Q: What is the target?

A: A DUF4325 domain-containing protein from candidate-phyla bacteria, possibly just one domain of it. The binder is a nanobody. Every structure and binding outcome here is computed, and none is measured.

Q: What are the starting sequences?

A: Target: MENTVKIKKRYLFFRKEAKKILRDIFKIKNEQKNLKNIYLDFLQVAFISRSFSDELLNTINYLESQGVLVDIINLKPNLKKLINRVEKIKEKIQKETGLGVVDK

Nanobody: QVQLVESGGGLVQAEGSLRLSCLVSGDVPDILRMGWYRQAPGKQREFVARISGEGGTLYADSVRGRFTISKDNSKKTLYLQMGSLQPEDTAVYYCRLNADRPYWGQGTQVTVSS

Numbering is sequential along each chain, not by an antibody scheme.

Q: What does the site look like?

A: It spans the target's helices around Leu57–Glu64 and Pro77–Glu91, and strands bearing Tyr39 and Leu69–Ile73, mixing hydrophobic, acidic and basic side chains. The starting nanobody, our first incumbent, cannot be placed reliably on the target.

Q: Does p.Ile31Leu in CDR1 give better predicted affinity than the incumbent has?

A: No, about equal. Leu31 finds no lasting contact with the target, so Ile31 stays.

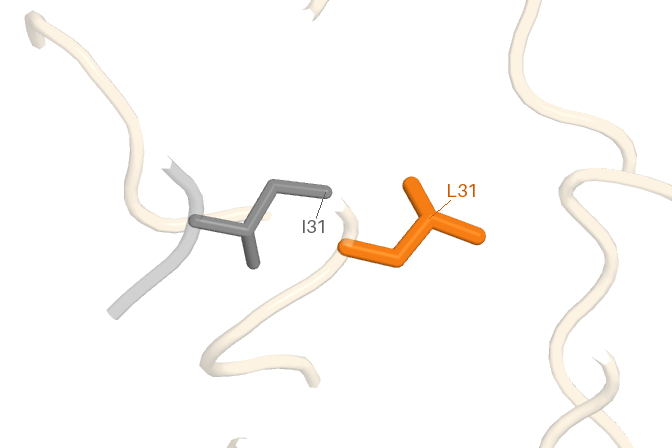
p.Ile31Leu, with the old binder laid onto the new pose, shows the old side chain in gray and the new in orange, with no target residue (blue in close-ups) near enough to draw. In every panel, a dashed line is a polar contact in that particular model; the text goes by what most predictions agree on, which may be fewer bonds.

Q: What are p.Arg33Asp in CDR1 and p.Gly56Ile in CDR2 likely to do to binding?

A: Likely diminish it. The pose is uncertain before and after, so contacts cannot explain why.

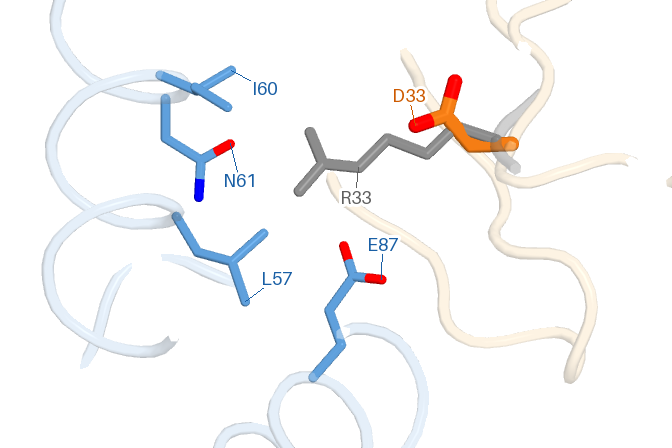
p.Arg33Asp with target Leu57, Ile60, Asn61 and Glu87.

Q: Are p.Arg33Ile and p.Gly56Asn tolerated without loss of predicted affinity?

A: No, predicted affinity is lost. Again there is no dependable pose, and neither edit can be singled out.

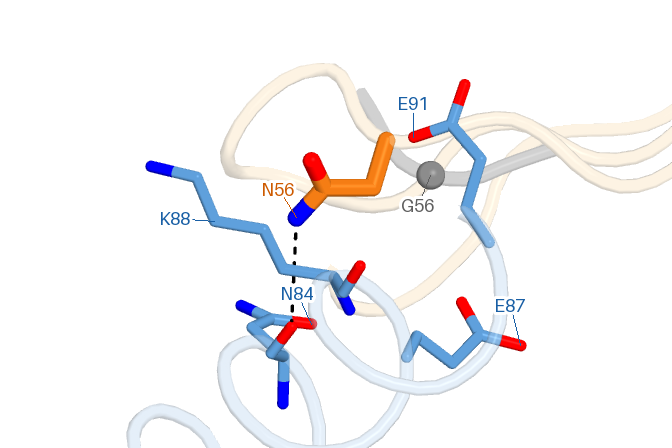
p.Gly56Asn with target Asn84, Glu87, Lys88 and Glu91.

Q: True or false: p.Tyr59Gly in CDR2 with p.Arg96Thr in CDR3 is predicted to favor binding.

A: False; the pair is predicted to disfavor it. The placement remains unresolved, leaving the cause unclear.

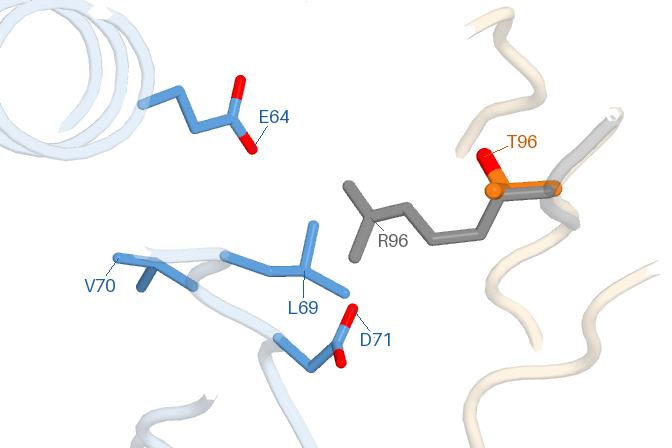
p.Arg96Thr with target Glu64, Leu69, Val70 and Asp71.

Q: Does p.Thr57Arg in CDR2 improve on the incumbent's predicted affinity?

A: Yes, and this becomes the incumbent. A pose now emerges, with Arg57 lying against target Glu91 and forming a salt bridge and a backbone hydrogen bond to it. That pairing may help settle the nanobody, despite the like charge of target Lys95 nearby.

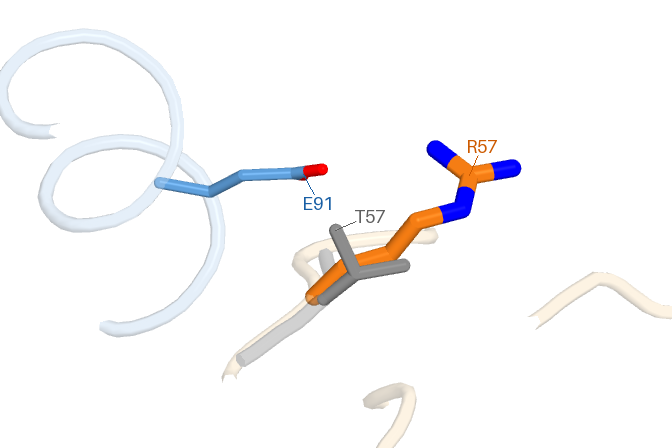
p.Thr57Arg with target Glu91.

Q: What are p.Arg33Trp and p.Leu58Arg likely to do to binding?

A: Likely enhance it greatly, and both are carried forward. Arg33 had a salt bridge to target Glu87. Trp33 hydrogen-bonds to that residue while covering target Ile60 and Ile72, plausibly because its ring offers both a donor and a broad nonpolar face. Leu58 only rested against target Asn61, whereas Arg58 also hydrogen-bonds to its side chain and backbone.

Elsewhere, binder Leu32 reaches target Ile83, and binder Arg96 bonds to the backbone of target Val70. The two edits share the credit.

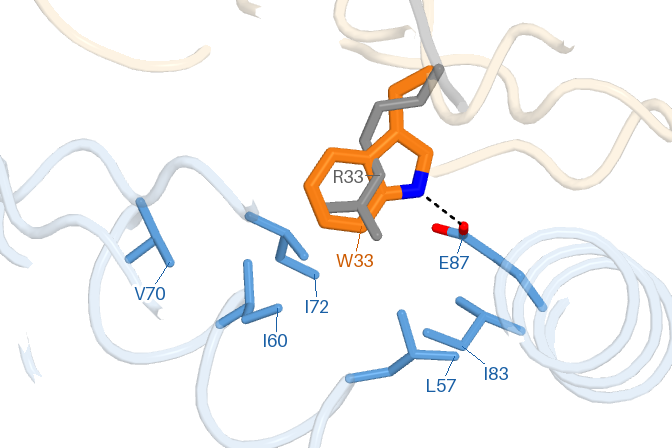
p.Arg33Trp with target Ile60, Ile72, Ile83 and Glu87.

Q: Is p.Arg57Leu tolerated without loss of predicted affinity?

A: Yes, it is essentially unchanged, and Arg57 stays. Leu57 only grazes target Glu91, giving up the salt bridge but also the proximity of like charges at target Lys95. These may offset, or the bridge may matter little now that other contacts hold the pose.

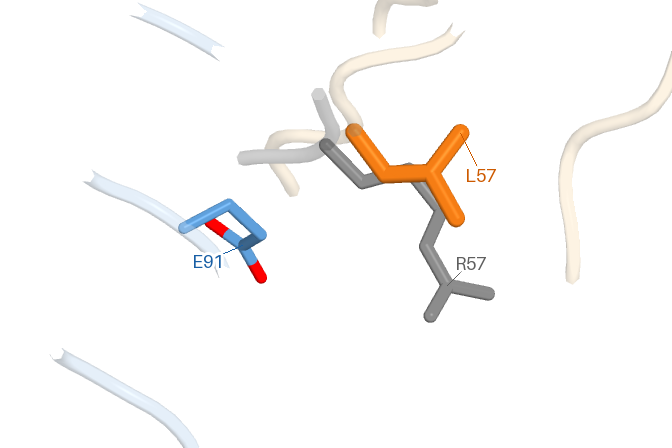
p.Arg57Leu with target Glu91.

Q: True or false: p.Arg57Ala with p.Arg58Leu is predicted to favor binding.

A: False; predicted binding is far poorer. Ala57 makes a backbone hydrogen bond to target Glu91 but no salt bridge. Leu58 loses the bonds to target Asn61 and sits instead against target Glu87, Glu91 and Val101. Since position 57 has just tolerated leucine, losing Arg58 is the likelier cause, though this trial does not isolate it.

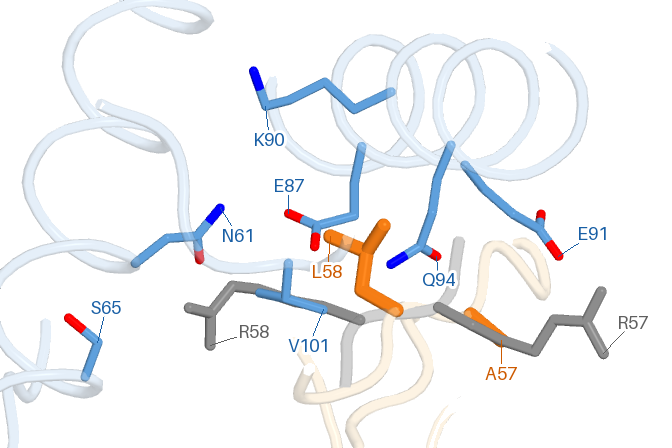
p.Arg58Leu and p.Arg57Ala with target Asn61, Glu87, Glu91 and Val101.

Q: Does p.Ile31His give better predicted affinity than the incumbent has?

A: No, about equal, so it is dropped. Ile31 had a backbone hydrogen bond to target Asn84, while His31 just brushes that residue and target Lys80. Binder Asp30 gains a salt bridge to Lys80, but binder Ala99 loses its bond there and Trp33 leaves target Ile72. These and other shifts seem to balance.

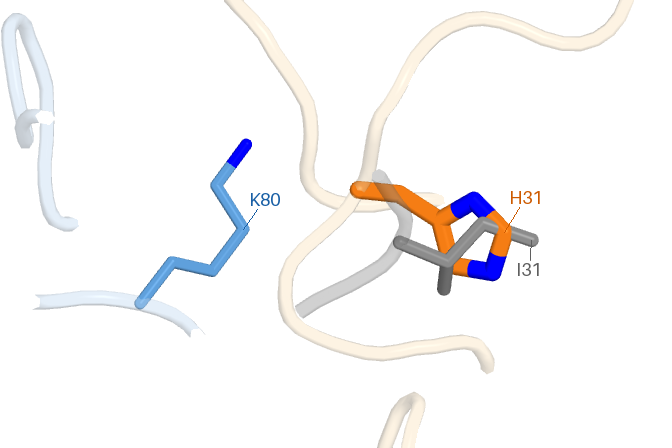
p.Ile31His with target Lys80.

Q: What are p.Arg50Ser and p.Arg96Lys likely to do to binding?

A: Likely nothing, and the incumbent stands. Ser50 gives up arginine's hydrogen bond to target Asn61 and salt bridges to target Glu64 and Glu87. Lys96 keeps the bridge to target Asp71 but loses Glu64 and the Val70 backbone. New contacts, binder Leu32 with target Leu75 and binder Pro102 with target Tyr39, may compensate, but do not fully explain such tolerance.

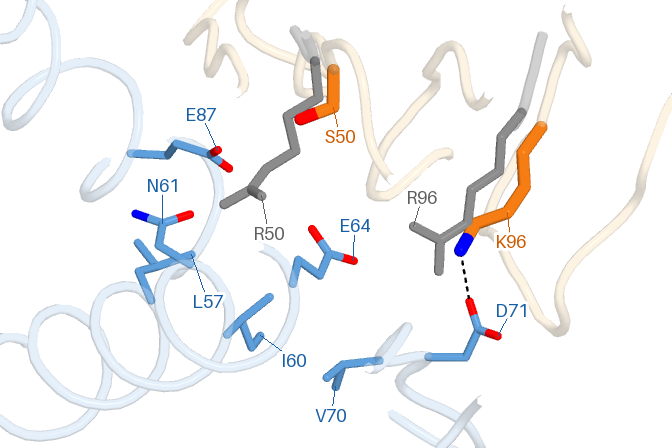
p.Arg96Lys and p.Arg50Ser with target Asn61, Glu64, Asp71 and Glu87.

Q: Are p.Glu54Asp and p.Gly56Ala tolerated without loss of predicted affinity?

A: Yes, and predicted affinity even improves, making this the incumbent. Asp54 stays against target Asn84, though without Glu54's backbone hydrogen bond to target Lys88. Gly56 scarcely reached target Lys88 and Glu91; Ala56 nestles against both and Glu87, suggesting that its methyl fills a small gap along the helix. Binder Pro102 also meets target Tyr39.

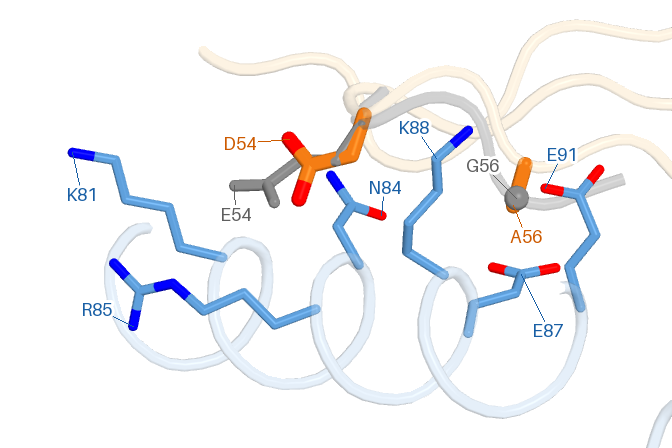
p.Glu54Asp and p.Gly56Ala with target Asn84, Glu87, Lys88 and Glu91.

Q: True or false: p.Asp54Glu with p.Asn98Arg is predicted to favor binding.

A: False; it is predicted to disfavor binding. Position 54 touches target Asn84 either way. Asn98 only skimmed target Asp71 and Ile72, while Arg98 bridges to target Glu64 and bonds to the Val70 backbone. However, binder Arg96 loses its own bond to Val70, and Trp33 slips off Ile72. The new arginine may be competing for partners already taken.

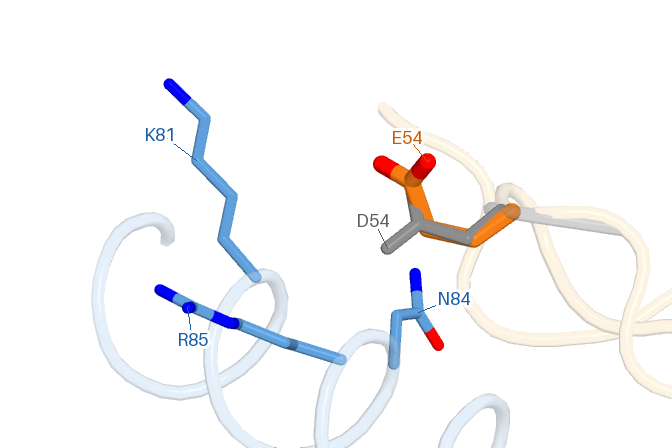
p.Asp54Glu with target Lys81, Asn84 and Arg85.

Q: Do p.Asp54Glu and p.Arg57Thr improve on the incumbent's predicted affinity?

A: No, it is about equal, and neither is kept. Glu54 still lies against target Asn84. Thr57 preserves the backbone hydrogen bond to target Glu91 and adds another through its hydroxyl.

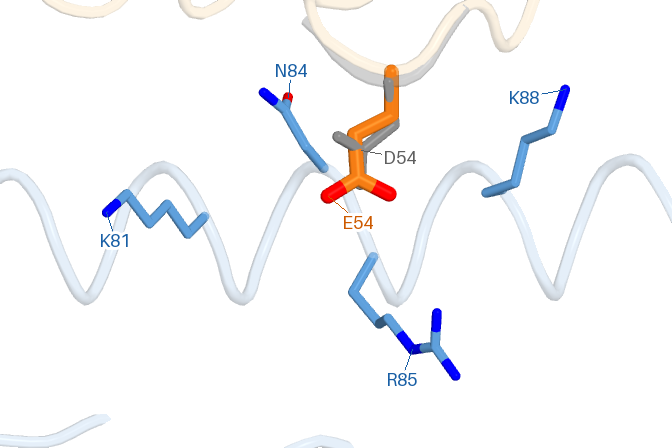
p.Asp54Glu with target Lys81, Asn84, Arg85 and Lys88.

Q: What is p.Arg57Thr alone likely to do to binding?

A: Likely nothing, so Arg57 remains. Thr57 makes the same bonds to target Glu91. With the previous trial, this suggests that either acid serves at binder position 54. By inference, Ala56 drove the earlier gain and Arg98 the later loss.

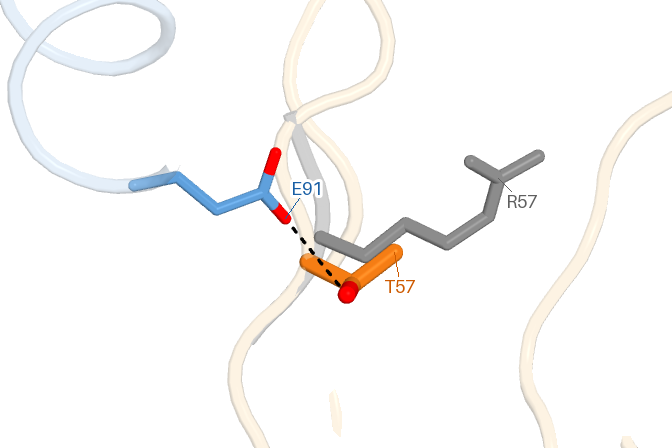
p.Arg57Thr with target Glu91.

Q: Are p.Arg50Ile and p.Arg96Val tolerated without loss of predicted affinity?

A: No, predicted affinity falls sharply. The nanobody can no longer be placed reliably. Nonpolar side chains cannot replace the arginines' salt bridges to target Glu64, Asp71 and Glu87. Since Ser50 with Lys96 was tolerated, this acidic patch may need at least one positive charge from the pair, or may accommodate branched hydrophobic residues poorly.

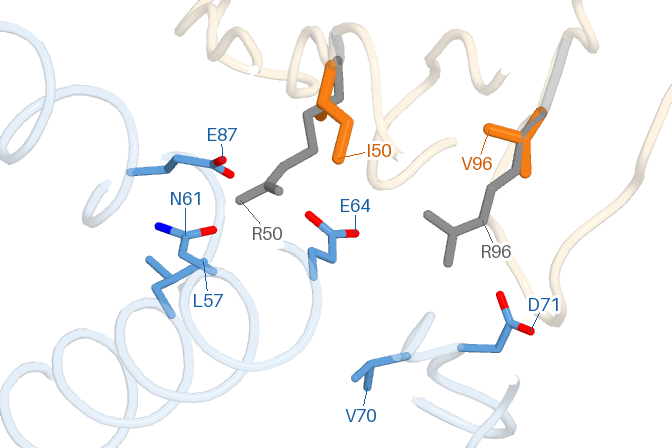
p.Arg50Ile and p.Arg96Val, laid onto the earlier design's pose, with target Asn61, Glu64, Asp71 and Glu87.

Q: True or false: p.Gly55Trp with p.Pro102Arg is predicted to favor binding.

A: False; predicted binding weakens. Trp55, like glycine, hardly reaches target Lys88 and Glu91. Arg102 keeps proline's contacts with target Tyr39 and Asp71, adding a backbone hydrogen bond to the first and a salt bridge to the second. Yet binder Gln44 and Ala99 lose their contacts with target Lys36 and Lys80. Replacing glycine and proline may disturb the loops, but the cause is uncertain.

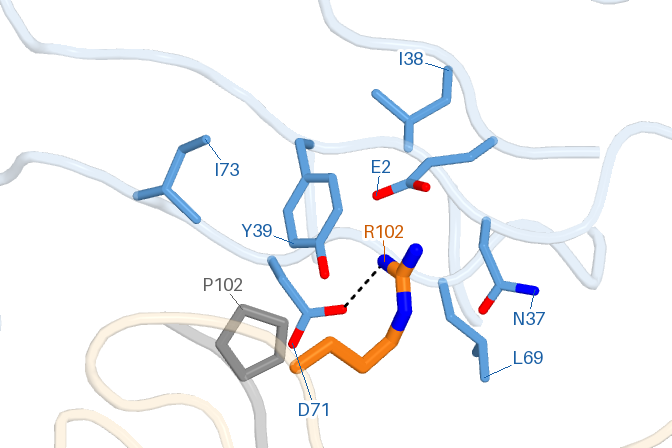
p.Pro102Arg with target Asn37, Tyr39 and Asp71.

Q: Which design is best overall?

A: The one combining p.Arg33Trp, p.Glu54Asp, p.Gly56Ala, p.Thr57Arg and p.Leu58Arg. Its predicted binding is far better than the starting design's, and its interface is confidently modelled.

Final nanobody: QVQLVESGGGLVQAEGSLRLSCLVSGDVPDILWMGWYRQAPGKQREFVARISGDGARRYADSVRGRFTISKDNSKKTLYLQMGSLQPEDTAVYYCRLNADRPYWGQGTQVTVSS

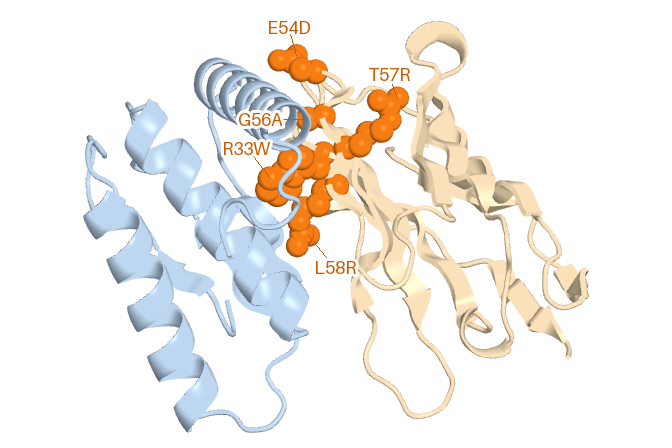
The final complex, with the target pale blue, the binder pale orange and side chains differing from the start as orange spheres.

Q: What does this target want from a binder?

A: The predictions favor hydrophobic cover ringed by polar partners. Binder Trp33 and Leu32 cover target Ile60, Ile72 and Ile83, with Trp33 also bonding to Glu87. Binder Arg58 hydrogen-bonds to target Asn61 and, with Arg50 and Arg96, supplies positive charge for target Glu64, Asp71 and Glu87. Small Ala56 fits against the helix at target Lys88 and Glu91. Binder positions 31, 54 and 57 accept some variation once the pose is established.

Going by paired edits, the predictions disfavor returning binder position 58 to leucine, making both 50 and 96 nonpolar, crowding in another arginine at 98, and replacing Gly55 and Pro102 with bulky residues. An added salt bridge is no guarantee of better predicted binding when existing contacts give way.